The target is an IS200/IS605 family transposase from bacteria.

Target sequence: MGYIHYGSHTVYDIQYHIVWTTKYRYKILHGKVAERLRELIRQGCEARNIKIVRGSIGKEHVHLLVSCPPNIAPSKLLQYLKGRSSKMLQEEFKELRQRYWGQHLWASGYFCRTVGTVTEETIKQYIENQDNGRDDETFKIVKD

Starting minibinder sequence: ETARERAEDGLTLMELLLETAREWFPDDPKLLAEYERLYRQAVRAVRDGDPDVSVFDISDDDE

Predicted structure:
């Protein structure tokens, strides 16, 4: 059973709004750290056929809108993303390792809410509602 | 970490979620109302000492 028809629309994926924060709310996610974090998140999602519909890395938090196949638990995605990024960022950035002493980079827990099932029309609307002039960038790092 | 710290983290997450939801889904009042309801529950959990109100209570895995 790969698809569930719902009225006139085919359900392809389940969309989740996901948020998590750095431990102690330290504002560490900027510059090369934020760029590397974005890369690590993209890699983990791509390996699992999970589309990042929209994303935002703030200085102390991450927001994702992801589209997941119905068989993938977002808790498992988040366990991987948080664990791997905590390890890799502390290995690659000494200032993070010094500040966290090799402990968890992220506060425990995360928020995840199903925001709907995805139809083709809904995906197009989310993309079109992003700022114009942002070519292919769907996963932003907040500068301010 | 204590149950209070978890509840406070949950409240922070709900504040951030609500801010982003207003930016990302401005034309979906049902979704925004749901997030506002969840935010109020998180405030009560911290103020009244109720346990963590997050949708998932997941300990960090250090792998």
């Amino acid at each position: 059973m790969g698809y569930i028809h719902y009225g006139s629309h085919t359900v392809y994926d389940i969309q989740y709004h996901i948020v998590w924060t750095t431990k102690y709310r330290y504002k560490i996610l900027h510059g090369k750290v934020a760029e590397r974090l974005r890369e690590l998140i993209r890699q983990g999602c791509e390996a699992r056929n999970i589309k990042i519909v929209r994303g935002s890395i703030g200085k102390e938090h991450v927001h994702l809108l992801v589209s997941c196949p119905p068989n993938i638990a977002p808790s498992k995605l988040l366990q991987y993303l948080k664990g791997r990024s905590s390890k890799m960022l502390q290995e690659e950035f000494k200032e993070l390792r010094q500040r966290y002493w090799g402990q968890h980079l992220w506060a425990s827990g995360y928020f995840c809410r199903t925001v709907g099932t995805v139809t083709e029309e809904t995906i197009k609307q989310y993309i079109e509602n992003q700022d114009n002039g942002r070519d292919d960038e769907t996963f932003k790092i907040v500068k301010d | 970490e204590t149950a209070r710290e978890r509840a406070e983290d949950g409240l922070t997450l709900m504040e951030l979620l609500l801010e982003t939801a207003r930016e990302w889904f401005p034309d979906d009042p049902k979704l925004l109302a749901e997030y506002e309801r969840l935010y109020r529950q998180a405030v009560r959990a911290v103020r009244d000492g109720d346990p963590d109100v997050s949708v998932f209570d997941i300990s960090d895995d250090d792998e």

All structures and changes in binding described here are computed predictions, and none has been confirmed by measurement.

Which binds more strongly, the starting design or a mutant carrying L16Y and A21N? The starting design is predicted to, so it remains the template on which changes are made. In the binder's first helix, Leu16 rests against target Val19 and His61, while Ala21 only grazes target His17. The mutant cannot be placed reliably on the target. Both new side chains are larger and more polar, so either might fit poorly.

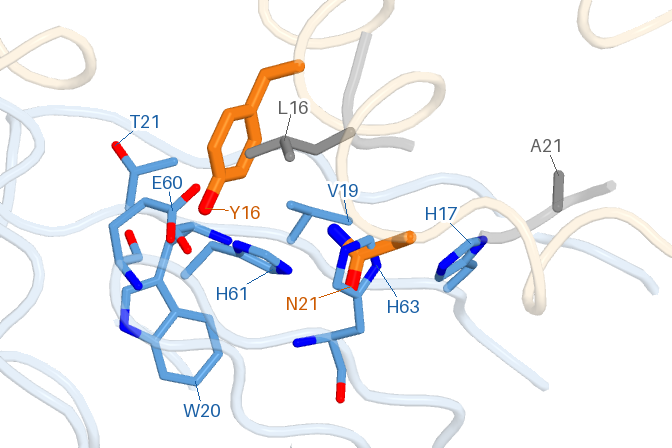
L16Y and A21N laid onto the template's pose near target His17, Val19 and His61, with old side chains gray, new ones orange and target residues blue. The close-ups each come from a single predicted structure, whose polar contacts are dashed; the description keeps to bonds found in a majority of the models.

What do D9E and T20E do to binding? They greatly improve it in the prediction, and this mutant becomes the template. Binder Asp9 had a salt bridge to target Arg25, whereas the longer Glu9 hydrogen-bonds to the backbone of target Gly109. Binder Glu20 keeps threonine's hydrogen bond and packing with target His63 but leaves target His17, which binder Phe25 now meets. Glutamate's reach may suit these polar partners, though neither change can be credited alone.

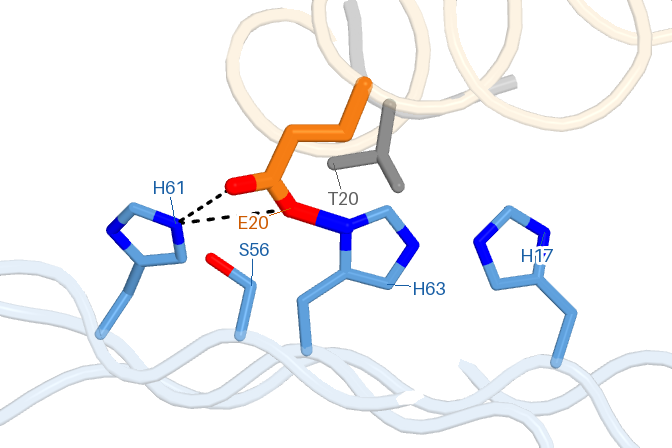
T20E beside target His17, Ser56, His61 and His63.

Do Y35M, F56Q, D57S and I58L make a stronger binder, a weaker one, or no difference? A much weaker one is predicted, with no dependable bound structure. In the template, Tyr35 of the second helix hydrogen-bonds to target His17 and lies against it, Phe111 and Arg113. The other three positions sit in the binder's tail near target Tyr110. Methionine lacks tyrosine's ring and hydroxyl, a plausible cost, but the tail changes may also contribute.

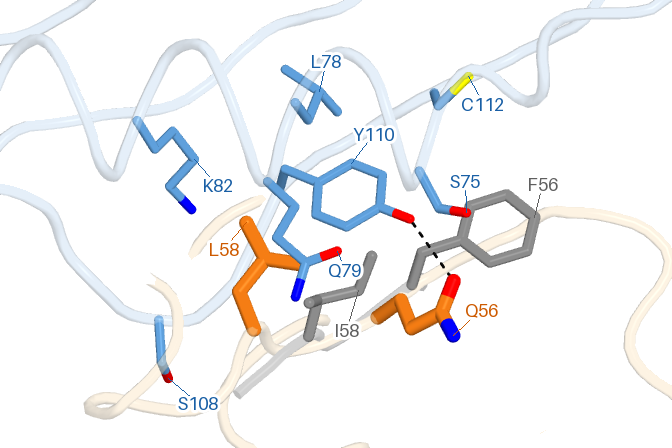
I58L and F56Q with target Lys82, Ser108 and Tyr110.

Is E20L an upgrade over the template? No, it is a large predicted downgrade, and the binder finds no convincing position on the target. Binder Glu20 both touches target His63 and hydrogen-bonds to it, and leucine cannot supply that bond. Since this change comes alone, it suggests that the site prefers a polar side chain.

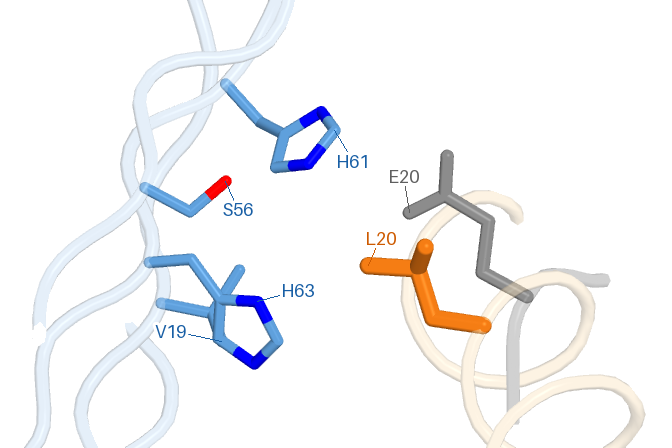
E20L near target Val19, Ser56, His61 and His63.

Would a mutant with L17W and F56M outcompete the template? No, it would be expected to lose badly, and its placement is uncertain. Binder Leu17 sits against target His17 and Phe111, while Phe56 in the tail only brushes target Gly109 and Tyr110. A bulky tryptophan may hold the first helix away from the target, although its effect is not isolated.

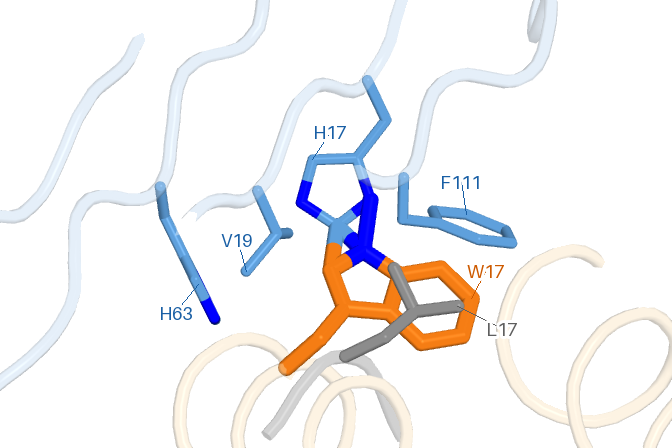
L17W among target His17, Val19, His63 and Phe111.

How do L17A and W24R affect the favorability of binding? It is computed to stay about the same, so the template is kept. Binder Ala17 retains target Phe111 but no longer reaches target His17. Binder Trp24 covered target Arg54, Gly55, His63, Leu64 and Leu65, whereas Arg24 meets only Arg54, bringing two positive charges together. Binder Leu16 and Glu20 pick up contacts with target Val19 and His17, respectively. A tie can mean two harmless changes or two that cancel.

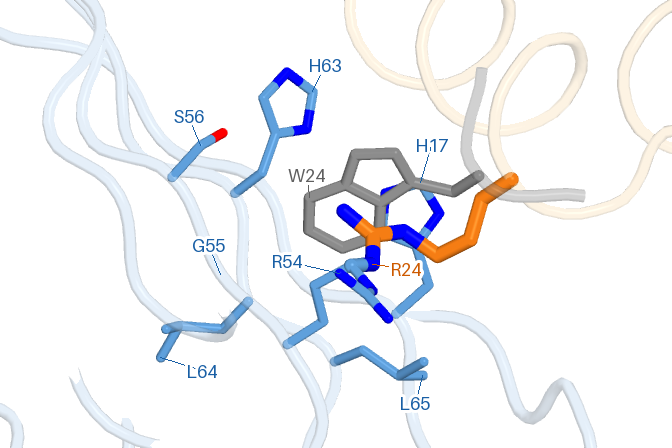
W24R with target Arg54, Gly55, His63, Leu64 and Leu65.

Which holds the target more tightly, the template or a mutant with L16Q, E20R, F25L and Y35N? The template does, by a wide predicted margin. Its Leu16 meets target His61, its Phe25 meets target His17 and Leu65, and its Glu20 and Tyr35 hydrogen-bond to target histidines. The mutant removes two aromatic rings and reverses a charge at once, and it yields no reliable complex from which to apportion the loss.

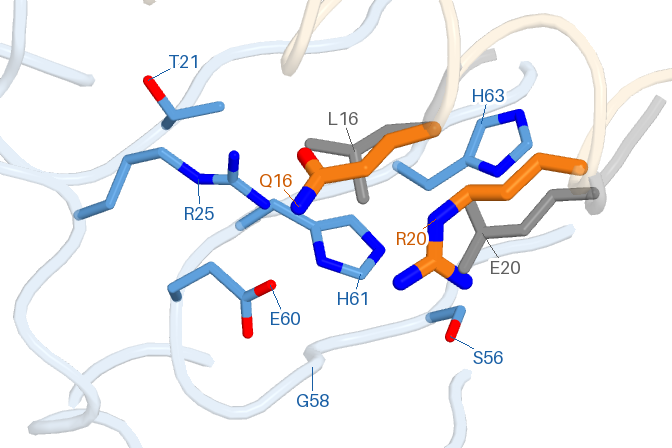
E20R and L16Q laid onto the template's pose near target Glu60, His61 and His63.

What does W24N do to binding? It severely impairs predicted binding, leaving no settled arrangement on the target. Binder Trp24, at the end of the first helix, spreads its rings across target Arg54, Gly55 and His63 through Leu65. Asparagine is probably too short and polar to cover that patch, where even arginine kept some contact.

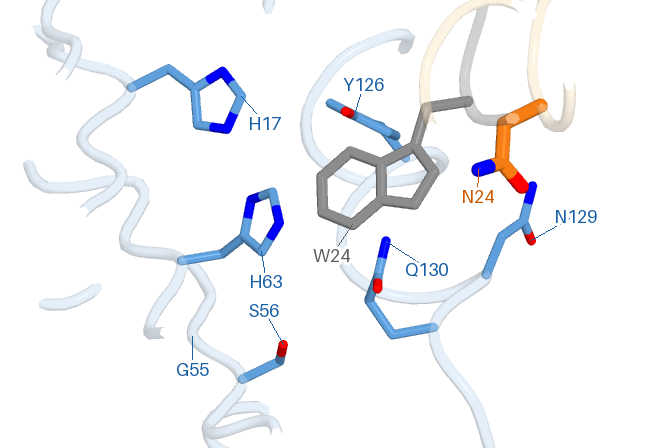
W24N near target His17, Gly55, Ser56 and His63.

Is a mutant with E20S, W24E, D60Q and E63L stronger, weaker or unchanged? It is modelled as far weaker, without a trustworthy bound position. Binder Asp60 and Glu63 have no lasting target contacts in the template, so suspicion falls on the helix. There, Ser20 may be too short to engage target His63, and Glu24 gives up tryptophan's broad surface. Any attraction to target Arg54 seems not to compensate.

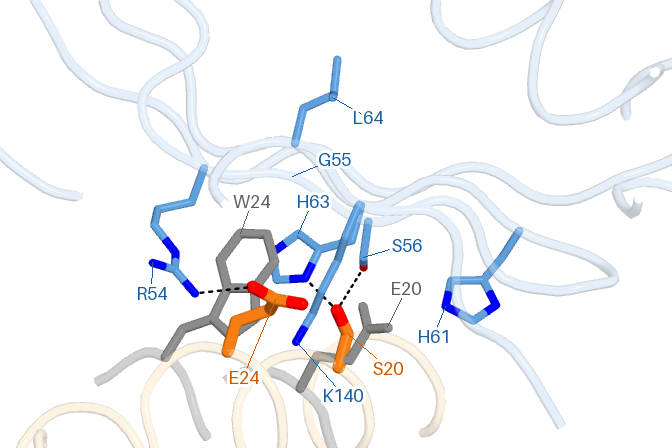
W24E and E20S near target Arg54, Gly55 and His63.

Do E9H, E20D, L31G and E63D add up to an upgrade? No, they are a predicted downgrade, and the binder shifts on the target. Binder His9 loses the hydrogen bond to target Gly109, and Gly31 gives up leucine's contact with target Val115, perhaps also loosening the second helix. Binder Asp20 still bonds to target His63, while Asp63 in the tail merely skims target His104. A new salt bridge from binder Glu23 to target Lys140 does not rescue the combination.

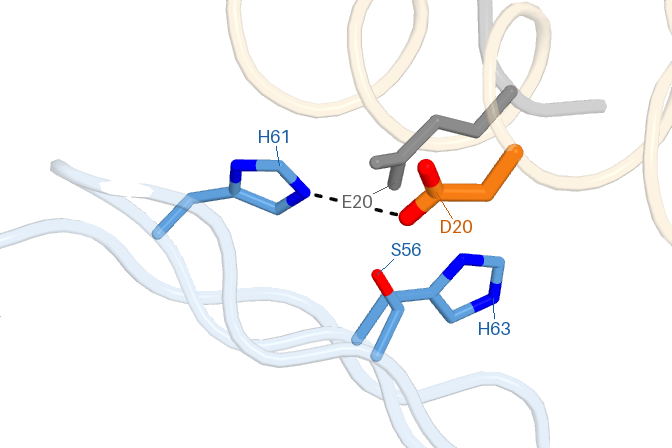
E20D beside target Ser56, His61 and His63.

Would the L13R mutant beat the template to the target? No, it is predicted to lose heavily. Leu13, in the binder's first helix, nestles against target Val19 and Tyr110. Arginine keeps only Tyr110, and the bond from binder Glu9 to target Gly109 disappears too. The likely problem is a charged group placed on a largely nonpolar surface.

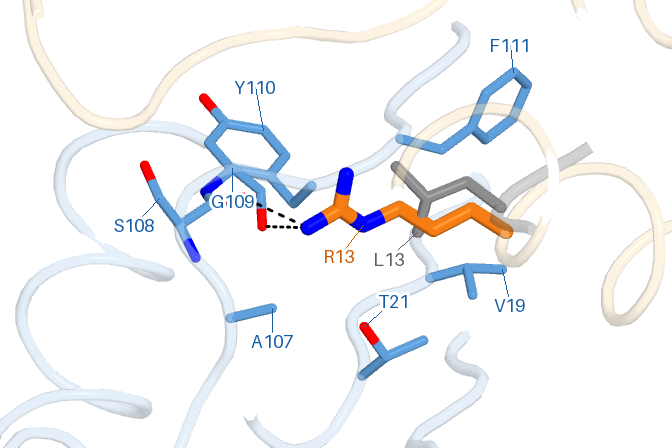
L13R among target Val19, Gly109, Tyr110 and Phe111.

How does the favorability of binding respond to L17I and Y35V? It falls sharply in the prediction, and no clear complex emerges. Binder Leu17 and Tyr35 both lean on target His17 and Phe111. Valine cannot match tyrosine's reach or its hydrogen bond, and both replacements branch close to the backbone, which helices tend to accommodate less well. Either change could be responsible.

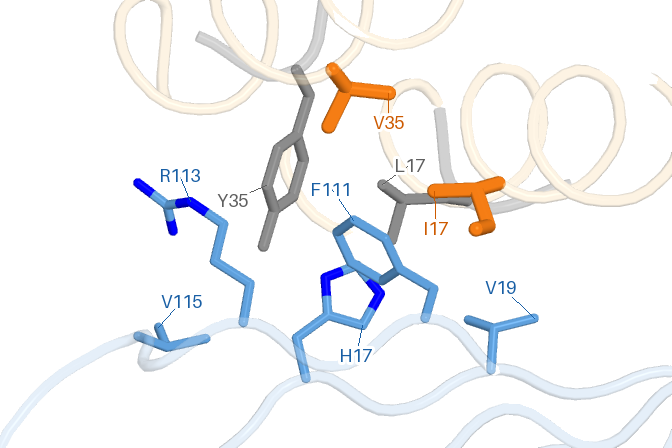
L17I and Y35V near target His17, Phe111 and Arg113.

Which is the stronger binder, a mutant with E9Y, L13M, E20F and D62T, or the template? The template is predicted to be far stronger, and the mutant's position is unresolved. The changes remove the binder glutamates that bond to target Gly109 and His63, and alter the leucine facing target Val19 and Tyr110. Binder Asp62 had only a glancing contact. Phe20 echoes the unfavorable leucine at that binder position, but cannot be singled out.

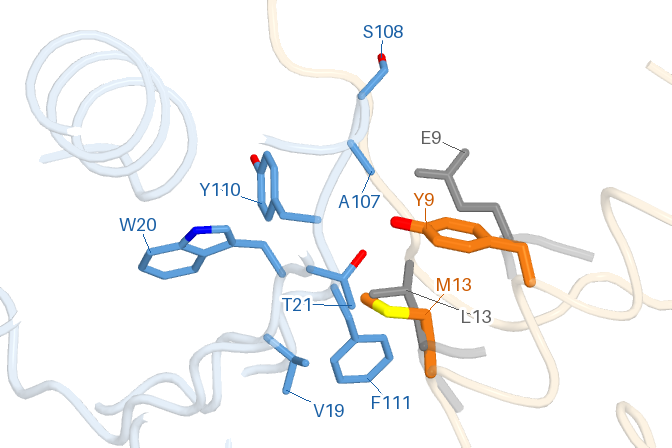
L13M and E9Y near target Val19, Ser108 and Tyr110.

What does L17A alone do to binding? It greatly improves predicted binding and is carried into the template. Binder Ala17 keeps target Phe111 and lets go of target His17, while binder Leu16 gains target Val19 and binder Tyr35 gains target Val115. A small, helix-friendly residue may let its neighbors settle more snugly. The earlier tie between the template and L17A with W24R now suggests that Arg24 cancelled a substantial benefit.

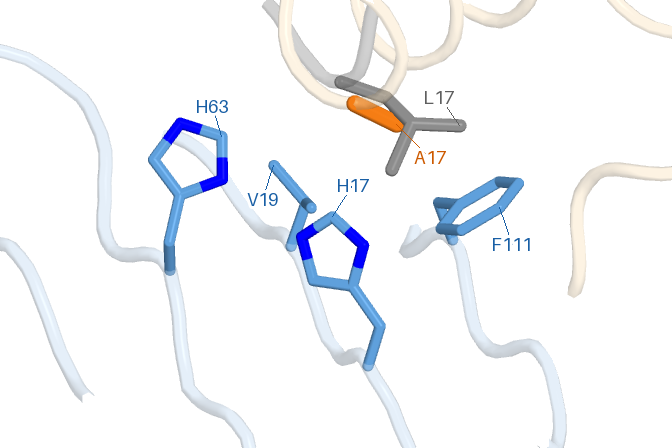
L17A among target His17, Val19, His63 and Phe111.

Do A17V, F25W, F56Y and D61H leave the binder stronger, weaker or the same? Much weaker, according to the prediction. Binder Val17 adds target Val19 and binder Trp25 adds target His17, yet binder Leu16 loses Val19 and binder Leu31 loses target Val115. In the tail, Tyr56 drops the backbone hydrogen bond that Phe56 made with target Tyr110, and His61 finds no stable partner. Binder Glu9 also loses its bond. Extra bulk may gain local contacts at the expense of the wider fit.

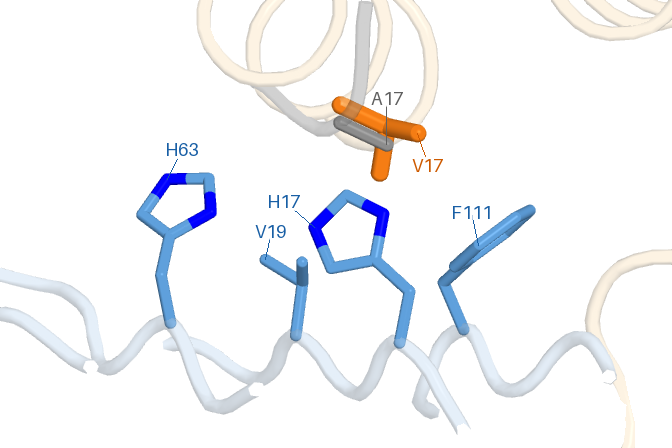
A17V among target His17, Val19, His63 and Phe111.

Are L13F, E20Q, F56M and E63Y an upgrade? No, they are a predicted sideways move and are not kept. Binder Phe13 retains leucine's partners and adds target Phe111, while Gln20 touches target His17 as well as His63. Binder Met56 preserves the backbone bond to target Tyr110. Against this, binder Glu9, Thr12 and position 63 lose their contacts with target Gly109, Arg25 and Gly83, respectively. The substitutions look tolerable together, though gains may mask losses.

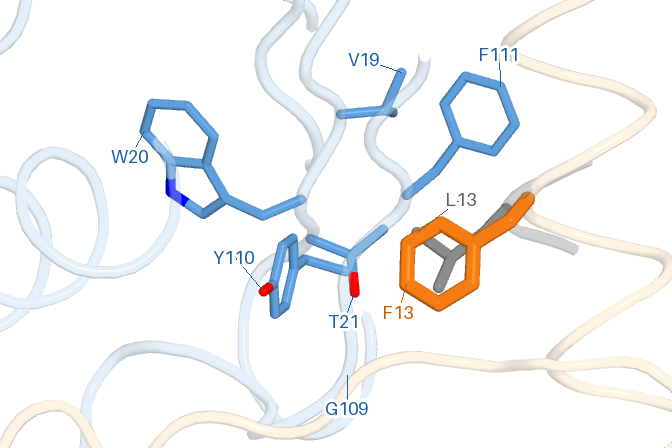
L13F with target Val19, Trp20, Tyr110 and Phe111.

Would a mutant with E1Q, V55D, D57F and E63Q outcompete the template? Yes, it is predicted to, and it becomes the template. Binder Phe57 rests on target Gly109, which aspartate only grazed. Binder Gln1 and Gln63 make faint contacts, and Asp55 makes none that persist. Binder Ile58 and Asp60 gain backbone hydrogen bonds to target Tyr110 and Ser108, and binder Leu13 gains target Phe111, although Glu9 loses its bond to target Gly109. A better-seated tail may explain the gain, but no single change is isolated.

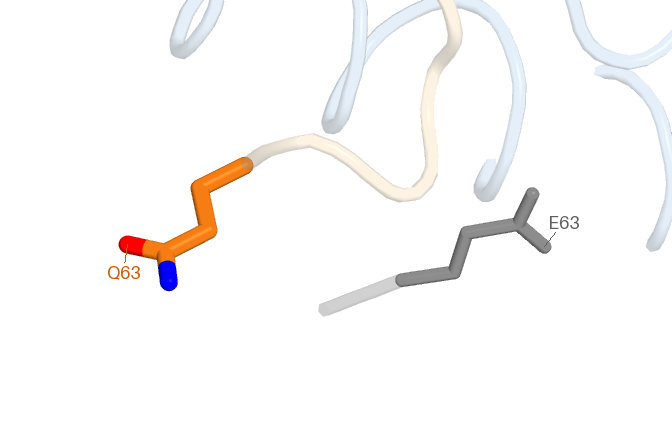
E63Q with the old binder laid onto the new pose and no target residue near enough to draw.

The best design overall combines E1Q, D9E, L17A, T20E, V55D, D57F and E63Q. It is predicted to bind far better than the start, with a confidently modelled interface.

Final sequence: QTARERAEEGLTLMELALEEAREWFPDDPKLLAEYERLYRQAVRAVRDGDPDVSDFFISDDDQ

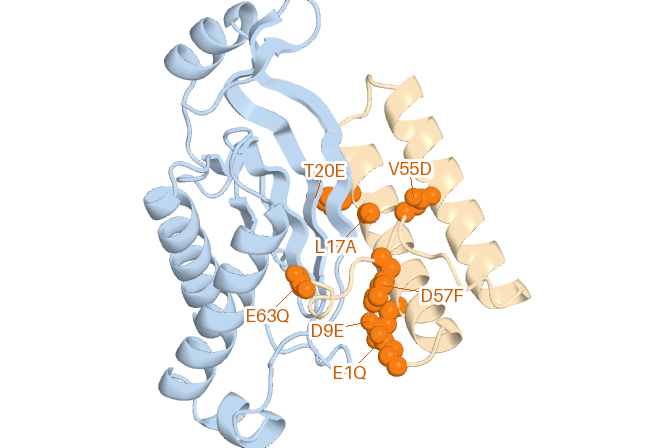
The whole final complex, with the target pale blue, the binder pale orange and side chains that differ from the start as orange spheres.

The predictions favor a first helix that fits closely against target Val19, Phe111 and the nearby histidines. On the binder, that means a hydrophobic residue at 13, a small alanine at 17, a polar residue such as glutamate at 20 facing target His63, and tryptophan at 24 spanning the patch around target Arg54 and Leu65. These preferences have the firmest support, because each position was changed alone.

Evidence from combined changes also favors keeping binder Leu16, Phe25 and Leu31 for nonpolar contact, and Tyr35 for its ring and its hydrogen bond to target His17. The favored tail runs along target Ser108 to Tyr110, held by backbone hydrogen bonds and binder Phe57. Binder Glu23, Glu34 and Asp60 add modelled salt bridges to target Lys140, Arg113 and Lys82, though their individual value is untested.

On the binder, the predictions argue against arginine at 13, anything bulkier than alanine at 17, a purely hydrophobic side chain at 20, and the loss of the aromatic rings at 24 and 35.